The starting design was a 116-residue nanobody (VHH), modelled against a HicB family antitoxin from a type II toxin-antitoxin system of an Actinomycetes bacterium. The target sequence may represent just one domain of that protein.

Target: MKKQYSVLTHEANFTPPDFGSLLQVGEFDTAEEAIACLKRSIDKQLMESLNDGKTPKEAYDQFSLYGEVPIIDGEPRVYVQPYEYAQKRVKELVHLKVIKKLDDYMYLKEQEELKSRKKTD

Starting design: QVQLVESGGGLVQPRGSLRLSCAASGFDISWYIMSWYRQAPGKEREMVSTIDFFGDVINYSDSVKGRFTISRDNAKNTVYLHMNSLKPEDTAVYYCNADDGRNNPWGQGTQVTVSS

Backbone model:
Amino acid sequence: MKKQYSVLTHEANFTPPDFGSLLQVGEFDTAEEAIACLKRSIDKQLMESLNDGKTPKEAYDQFSLYGEVPIIDGEPRVYVQPYEYAQKRVKELVHLKVIKKLDDYMYLKEQEELKSRKKTD
Amino acid sequence: QVQLVESGGGLVQPRGSLRLSCAASGFDISWYIMSWYRQAPGKEREMVSTIDFFGDVINYSDSVKGRFTISRDNAKNTVYLHMNSLKPEDTAVYYCNADDGRNNPWGQGTQVTVSS
Repeated sequence: MKKQYSVLTHEANFTPPDFGSLLQVGEFDTAEEAIACLKRSIDKQLMESLNDGKTPKEAYDQFSLYGEVPIIDGEPRVYVQPYEYAQKRVKELVHLKVIKKLDDYMYLKEQEELKSRKKTD
Repeated sequence: QVQLVESGGGLVQPRGSLRLSCAASGFDISWYIMSWYRQAPGKEREMVSTIDFFGDVINYSDSVKGRFTISRDNAKNTVYLHMNSLKPEDTAVYYCNADDGRNNPWGQGTQVTVSS
């Protein structure tokens, strides 16, 4: 039996006239599953660029100019903006790295202060 | 050329207020987490405040919390530090910093002096 939703990919900056020629990523019973698949496809591409040492802007440009852009086919229609998701997502991924660096710095400074106070007591 | 330029420093009386600005050129701050640091004479540089990509404040140091407010205006490519209830202990050179997880440029600093 045919599933309610398909996730397909196309090359960035290309609007296909026909879904039949696109690479299918998966089929799903629900919109939520299809959206999750779309997000995983984008996350994988962004993480590959970031792990390769690209900046968040370079990672987004790699996806938006040269990437494999997922789309959802099915009824009722699902409206997801893959470029808007990718731009926000790459910043979220970098944010976690920067927060960890700041937390480590603050922890080390706190330990140094505690040692200094013990010496003066 | 990538550049951060701080301004708005000066001499102020205790309990006074100042607004620092950090103008970026050569890059787009919307791709950066922005911070203010300060360095008093004879002391190590310390974090003052950090604001994320989305305009949410990540942190204020305990010494400035409730008195200082960080903000950003991506359209003007500028970050601000509003400093209220200033104390002599706030006397320092204030530095702007940007971090995109890869590049970490610094400004040259602006002097803030709170008279005792």

Residues are numbered sequentially along each chain, not by an antibody scheme. All structures and changes in binding described here were computed, not measured.

The nanobody lay along a lysine-rich helical stretch of the target, from Q87 to K109, and reached a neighbouring loop and helix between G53 and Y60. CDR1 touched both regions, while CDR2 rested against the long helix. CDR3 met the target's loop as well as its K97 and K101. From the framework, the binder's E44 formed a salt bridge with the target's K109, and its M47 lay against the target's M106. Each edit was made to the best design so far, called the parent.

## Design 1: W31→Y

The W31→Y variant was predicted to be far less able to bind the target. In the parent, this CDR1 tryptophan lay against the target's P56, K57, Y60, Q87 and K91, bridging two helices. Tyrosine is also aromatic, but the variant could not be placed reliably, perhaps because a single ring covers too little of that surface. The edit was dropped.

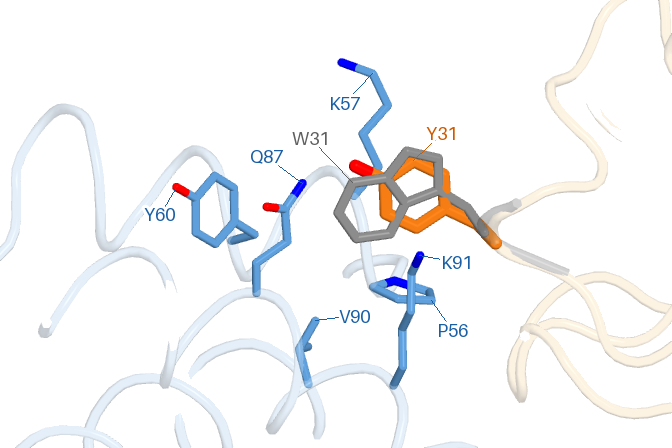
W31→Y beside the target's P56, K57, Y60, Q87 and K91, with the old side chain gray, the new one orange and target residues blue. Only one of the repeated predictions is pictured each time, with dashes for its possible hydrogen bonds; the text counts only contacts that most of the models share.

## Design 2: I33→D

The computed verdict on I33→D was a large loss of binding. The CDR1 isoleucine had rested against the target's H95 and V98, and with aspartate no dependable binding arrangement emerged. A charged group is costly to strip of water and probably suited this largely nonpolar contact badly. I33 stayed.

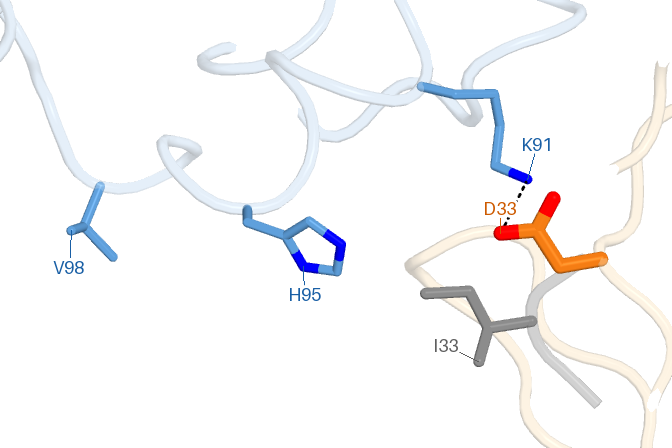
I33→D with the target's K91, H95 and V98.

## Design 3: W31→F

With W31→F, binding was expected to be much poorer, and the variant's position on the target was uncertain. Phenylalanine lacks tyrosine's hydroxyl, so that group alone was unlikely to explain the earlier loss. Both rings probably offered less than tryptophan to the target's P56, Y60 and nearby lysine chains. The parent was kept.

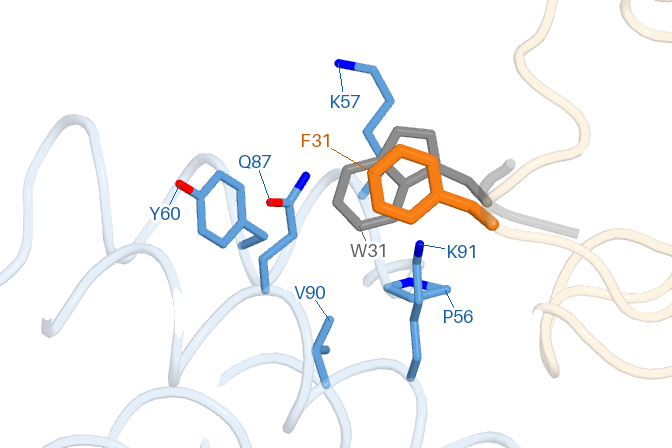
W31→F among the target's P56, K57, Y60, Q87 and K91.

## Design 4: G101→N

The G101→N variant was modelled as far less able to bind. In the parent, the backbone of this CDR3 glycine formed a hydrogen bond with the target's K97; the variant found no convincing placement. Glycine allows close approach and unusual backbone angles, and an added side chain may have compromised either. The edit was discarded.

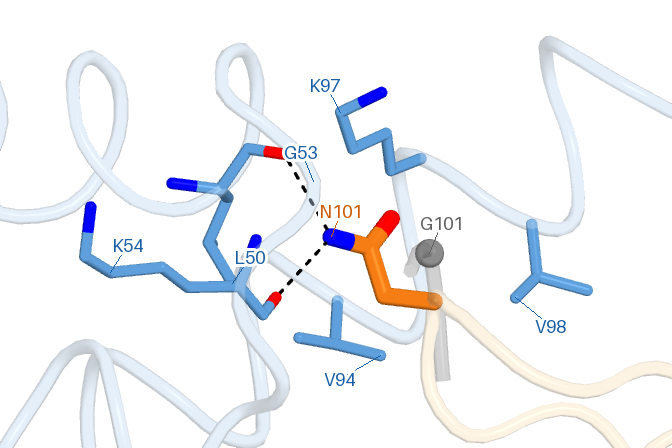
G101→N near the target's G53, K54, V94, K97 and V98.

## Design 5: R102→H

For R102→H, the prediction was essentially no change in binding. Like the CDR3 arginine, histidine hydrogen-bonded to the backbone of the target's G53 and lay against its T55. Elsewhere, the binder's R45 gained a backbone hydrogen bond to the target's K109, while the binder's D100 lost touch with the target's T55. Arginine's length and charge seemed dispensable, but with no clear gain the parent stood.

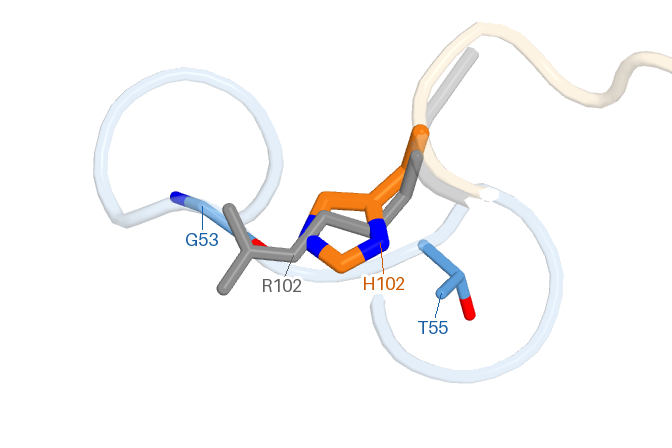
R102→H beside the target's G53 and T55.

## Design 6: R102→K

With R102→K, binding was expected to be comparable. Lysine preserved both the hydrogen bond to the target's G53 backbone and the contact with its T55. Arginine, histidine and lysine can all donate a hydrogen bond, which may be the main requirement here. R102 was retained.

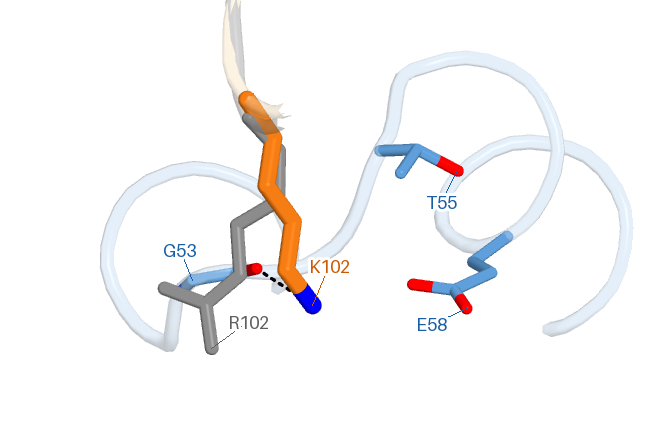
R102→K with the target's G53, T55 and E58.

## Design 7: W31→V

The W31→V variant was predicted to bind far less well, and no trustworthy complex was obtained. Valine is hydrophobic but short, and presumably could not span the surface from the target's P56 to its K91 as tryptophan had. Nonpolar character alone appeared insufficient, and W31 stayed.

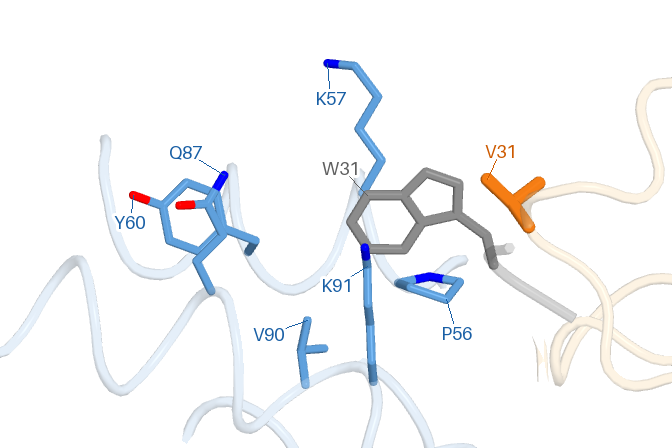
W31→V facing the target's P56, K57, Y60, Q87 and K91.

## Design 8: N103→W

The computed result for N103→W was a loss of binding. The CDR3 asparagine had only grazed the target's T55, whereas tryptophan lay firmly against it. The binder's M47 also gained a contact and a backbone hydrogen bond with the target's Y105. These additions did not explain the loss, though a bulky ring may have strained the loop. The edit was not kept.

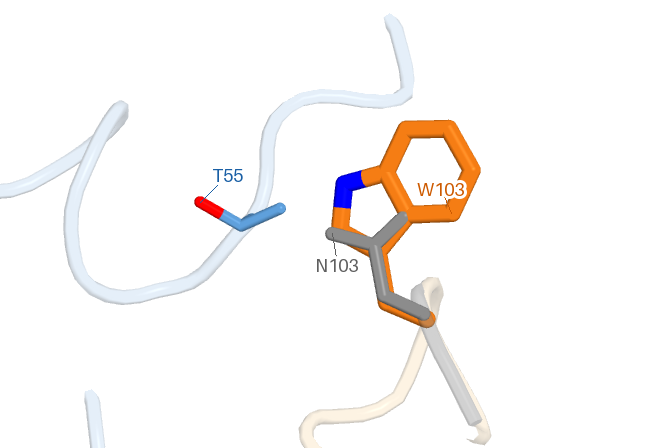
N103→W next to the target's T55.

## Design 9: F53→K

With F53→K, binding was expected to be much poorer. The CDR2 phenylalanine had nestled against the target's K91, V94 and H95, and the variant had no reliable placement. Lysine removed a flat hydrophobic surface and brought a positive charge near the target's K91; either could have been responsible. F53 remained.

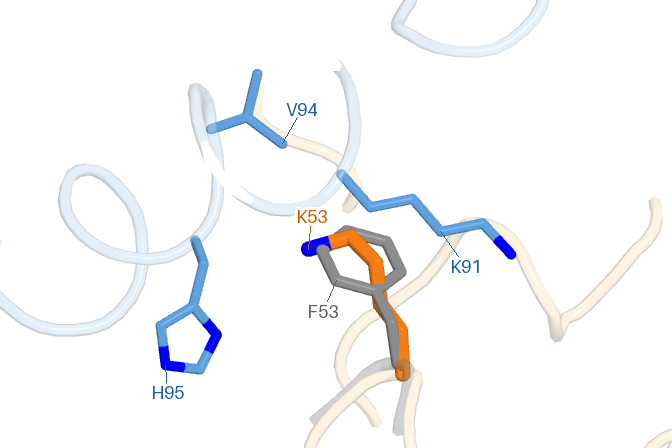
F53→K with the target's K91, V94 and H95.

## Design 10: I33→Y

The I33→Y variant was modelled as less able to bind. Tyrosine kept isoleucine's contacts with the target's H95 and V98 and added a hydrogen bond to H95, but the binder's F53 lost contact with that histidine. The larger ring may have displaced its neighbour. Taken with the aspartate result, this suggested a preference for a compact nonpolar side chain, and I33 stayed.

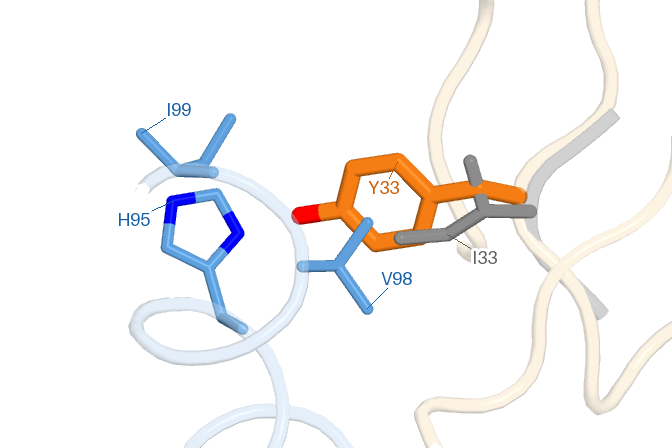
I33→Y beside the target's H95, V98 and I99.

## Design 11: G101→F

The prediction for G101→F was a loss of binding. Phenylalanine reached the target's V94 and V98, and the binder's R102 gained a salt bridge with the target's E58. However, the backbone hydrogen bond to the target's K97 disappeared, the binder's I33 left the target's H95 and V98, and the binder's F53 also left H95. The ring apparently made room for itself at the expense of established contacts. The parent was kept.

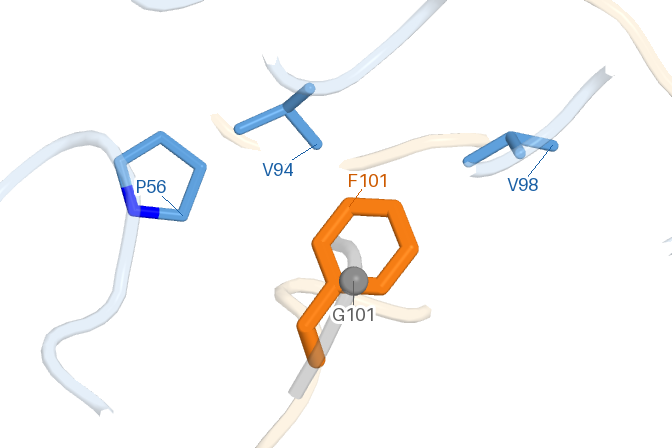
G101→F against the target's P56, V94 and V98.

## Design 12: W31→Q

With W31→Q, binding was expected to be far poorer, and the variant could not be positioned with confidence. Glutamine can form hydrogen bonds but has no broad face to lay against the target's P56, Y60 and lysine chains. Aromatic, aliphatic and polar replacements had all fared alike, pointing to the size and shape of tryptophan's double ring. W31 was retained.

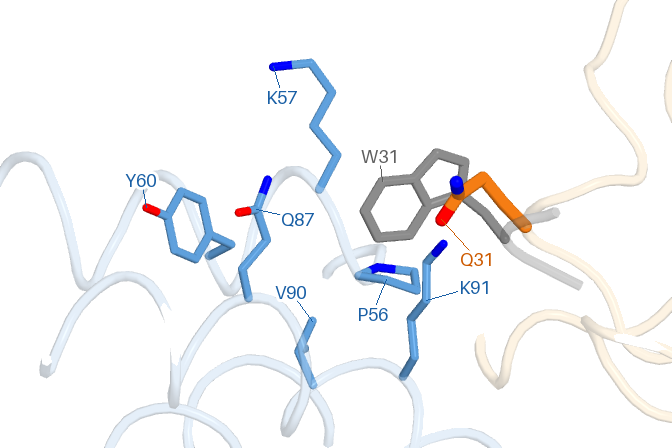
W31→Q among the target's P56, K57, Y60, Q87 and K91.

## Design 13: N59→T

The N59→T variant was predicted to be less able to bind. The CDR2 asparagine had just brushed the target's L102, and threonine made no lasting contact. Elsewhere, the binder's R102 gained a salt bridge with the target's E58. These small shifts did not readily account for the loss, and the edit was dropped.

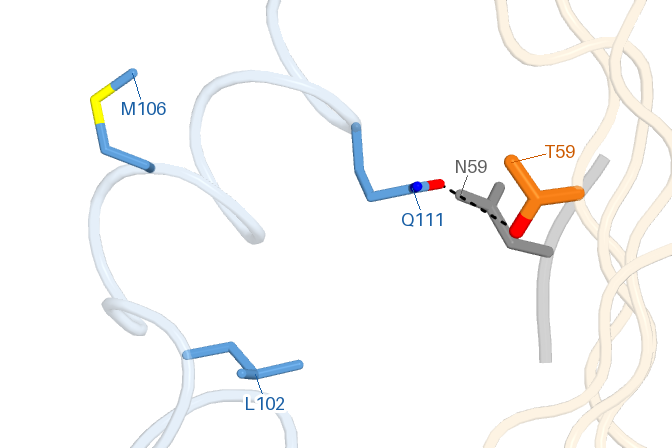
N59→T near the target's L102, M106 and Q111.

## Design 14: D99→K

The computed verdict on D99→K was a large loss of binding. The CDR3 aspartate had formed a salt bridge with the target's K101, and the variant gave no dependable complex. Reversing the charge probably turned attraction into repulsion on an already lysine-rich helix. D99 stayed.

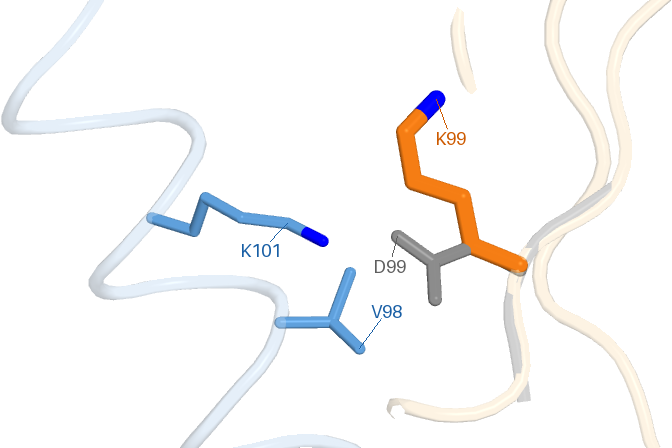
D99→K, with the variant laid onto the parent's pose, beside the target's V98 and K101.

## Design 15: I58→T

With I58→T, binding was expected to be poorer. The CDR2 isoleucine had touched the target's I99, whereas threonine held no persistent contact. The smaller, more polar side chain probably left that hydrophobic spot uncovered. The parent stood.

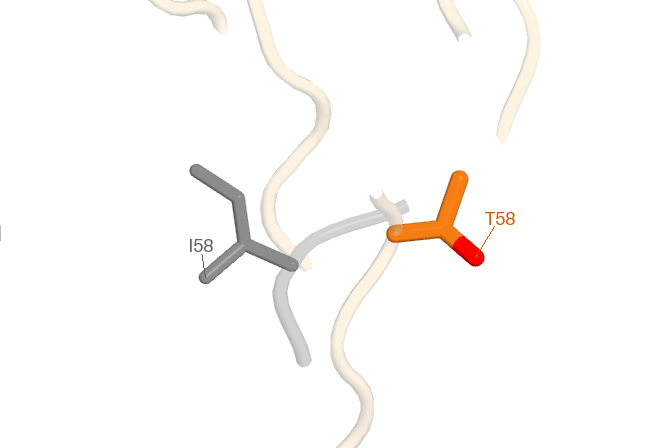
I58→T, with the parent laid onto the new pose and no target residue close enough to be drawn.

## Design 16: I58→W

The I58→W variant was predicted to be better able to bind. Tryptophan kept the contact with the target's I99 and extended to its H95. The binder's M47 also gained contact with the target's L102, and the binder's D52 formed a hydrogen bond to H95. Together with the threonine result, this suggested that position 58 benefited from more hydrophobic surface. This design became the parent.

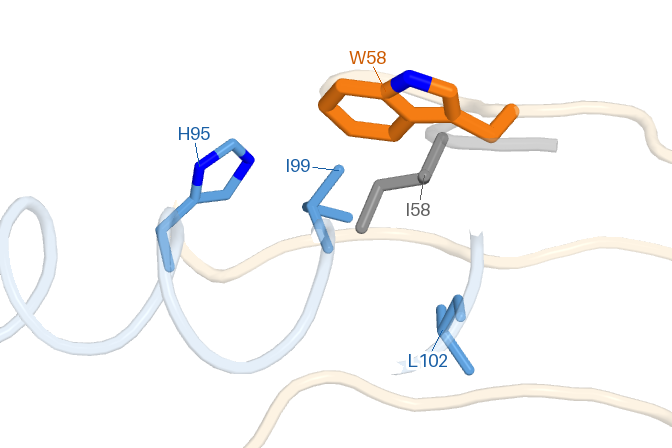
I58→W with the target's H95, I99 and L102.

## Design 17: G101→W

For G101→W, made with W58 in place, the prediction was a large loss of binding. The glycine backbone had bonded to the target's K97 in the starting design, and this variant could not be placed reliably. Size alone did not order the results here, since phenylalanine had cost less than asparagine. Every side chain tried was unfavorable, however, suggesting a need for glycine's close fit or flexibility. The edit was discarded.

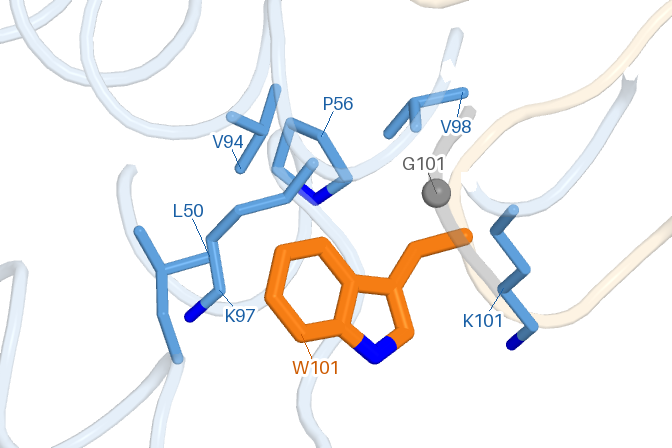
G101→W near the target's P56, V94, K97, V98 and K101.

## Design 18: D52→N

With D52→N, binding was expected to be better. In the parent, this CDR2 aspartate touched the target's H95 and hydrogen-bonded to it; asparagine kept the contact without the bond. The contacts therefore did not explain the gain. A neutral amide may simply have been easier to shield from water than a carboxylate. The edit was carried forward.

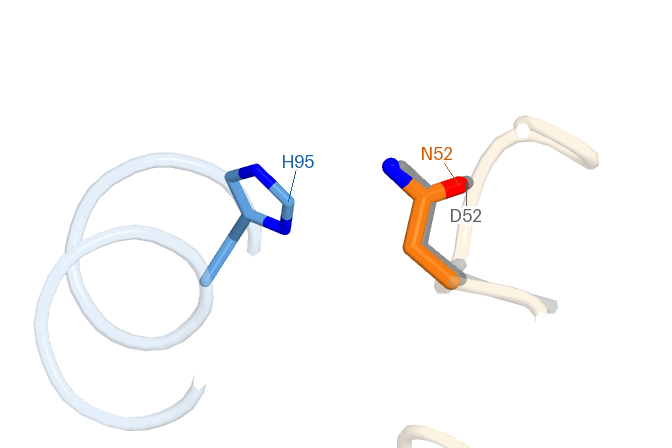
D52→N beside the target's H95.

## What the target wants from a binder

The best design overall combined I58→W with D52→N. It was predicted to bind better than the starting design, and its interface was modelled with moderate confidence.

Final design: QVQLVESGGGLVQPRGSLRLSCAASGFDISWYIMSWYRQAPGKEREMVSTINFFGDVWNYSDSVKGRFTISRDNAKNTVYLHMNSLKPEDTAVYYCNADDGRNNPWGQGTQVTVSS

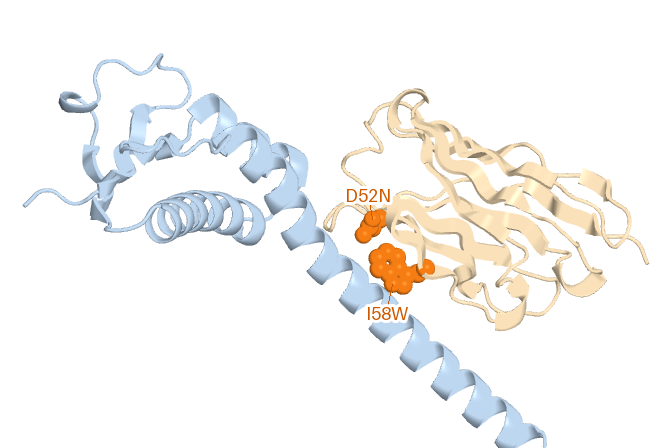
The whole final complex, with the target pale blue, the binder pale orange and the side chains that differ from the start as orange spheres.

The predictions favored a binder that covered the target's helical face with well-fitted nonpolar side chains. That meant tryptophan at binder position 31, between the target's P56 and K91, compact isoleucine at 33 against H95 and V98, and phenylalanine at 53 against K91, V94 and H95. Position 58 had room for a large aromatic over the target's H95 and I99. With that tryptophan present, neutral asparagine was preferred to aspartate at 52. The binder's F54, M47, Y60 and E44 also made contacts but were never varied.

In CDR3, the predictions favored an acidic residue at 99, opposite the target's K101, and glycine at 101, beside the target's K97. Position 102 accepted each hydrogen-bond donor tried, and asparagine was preferred at 103, as it was at 59 in CDR2.

They disfavored smaller side chains at 31 or 58, a charge or large ring at 33, any side chain at 101, and lysine at 53 or 99, facing the target's own lysines. An extra hydrogen bond or salt bridge was no guarantee of better predicted binding; the favored edits built on or preserved the nonpolar contacts around the target's H95.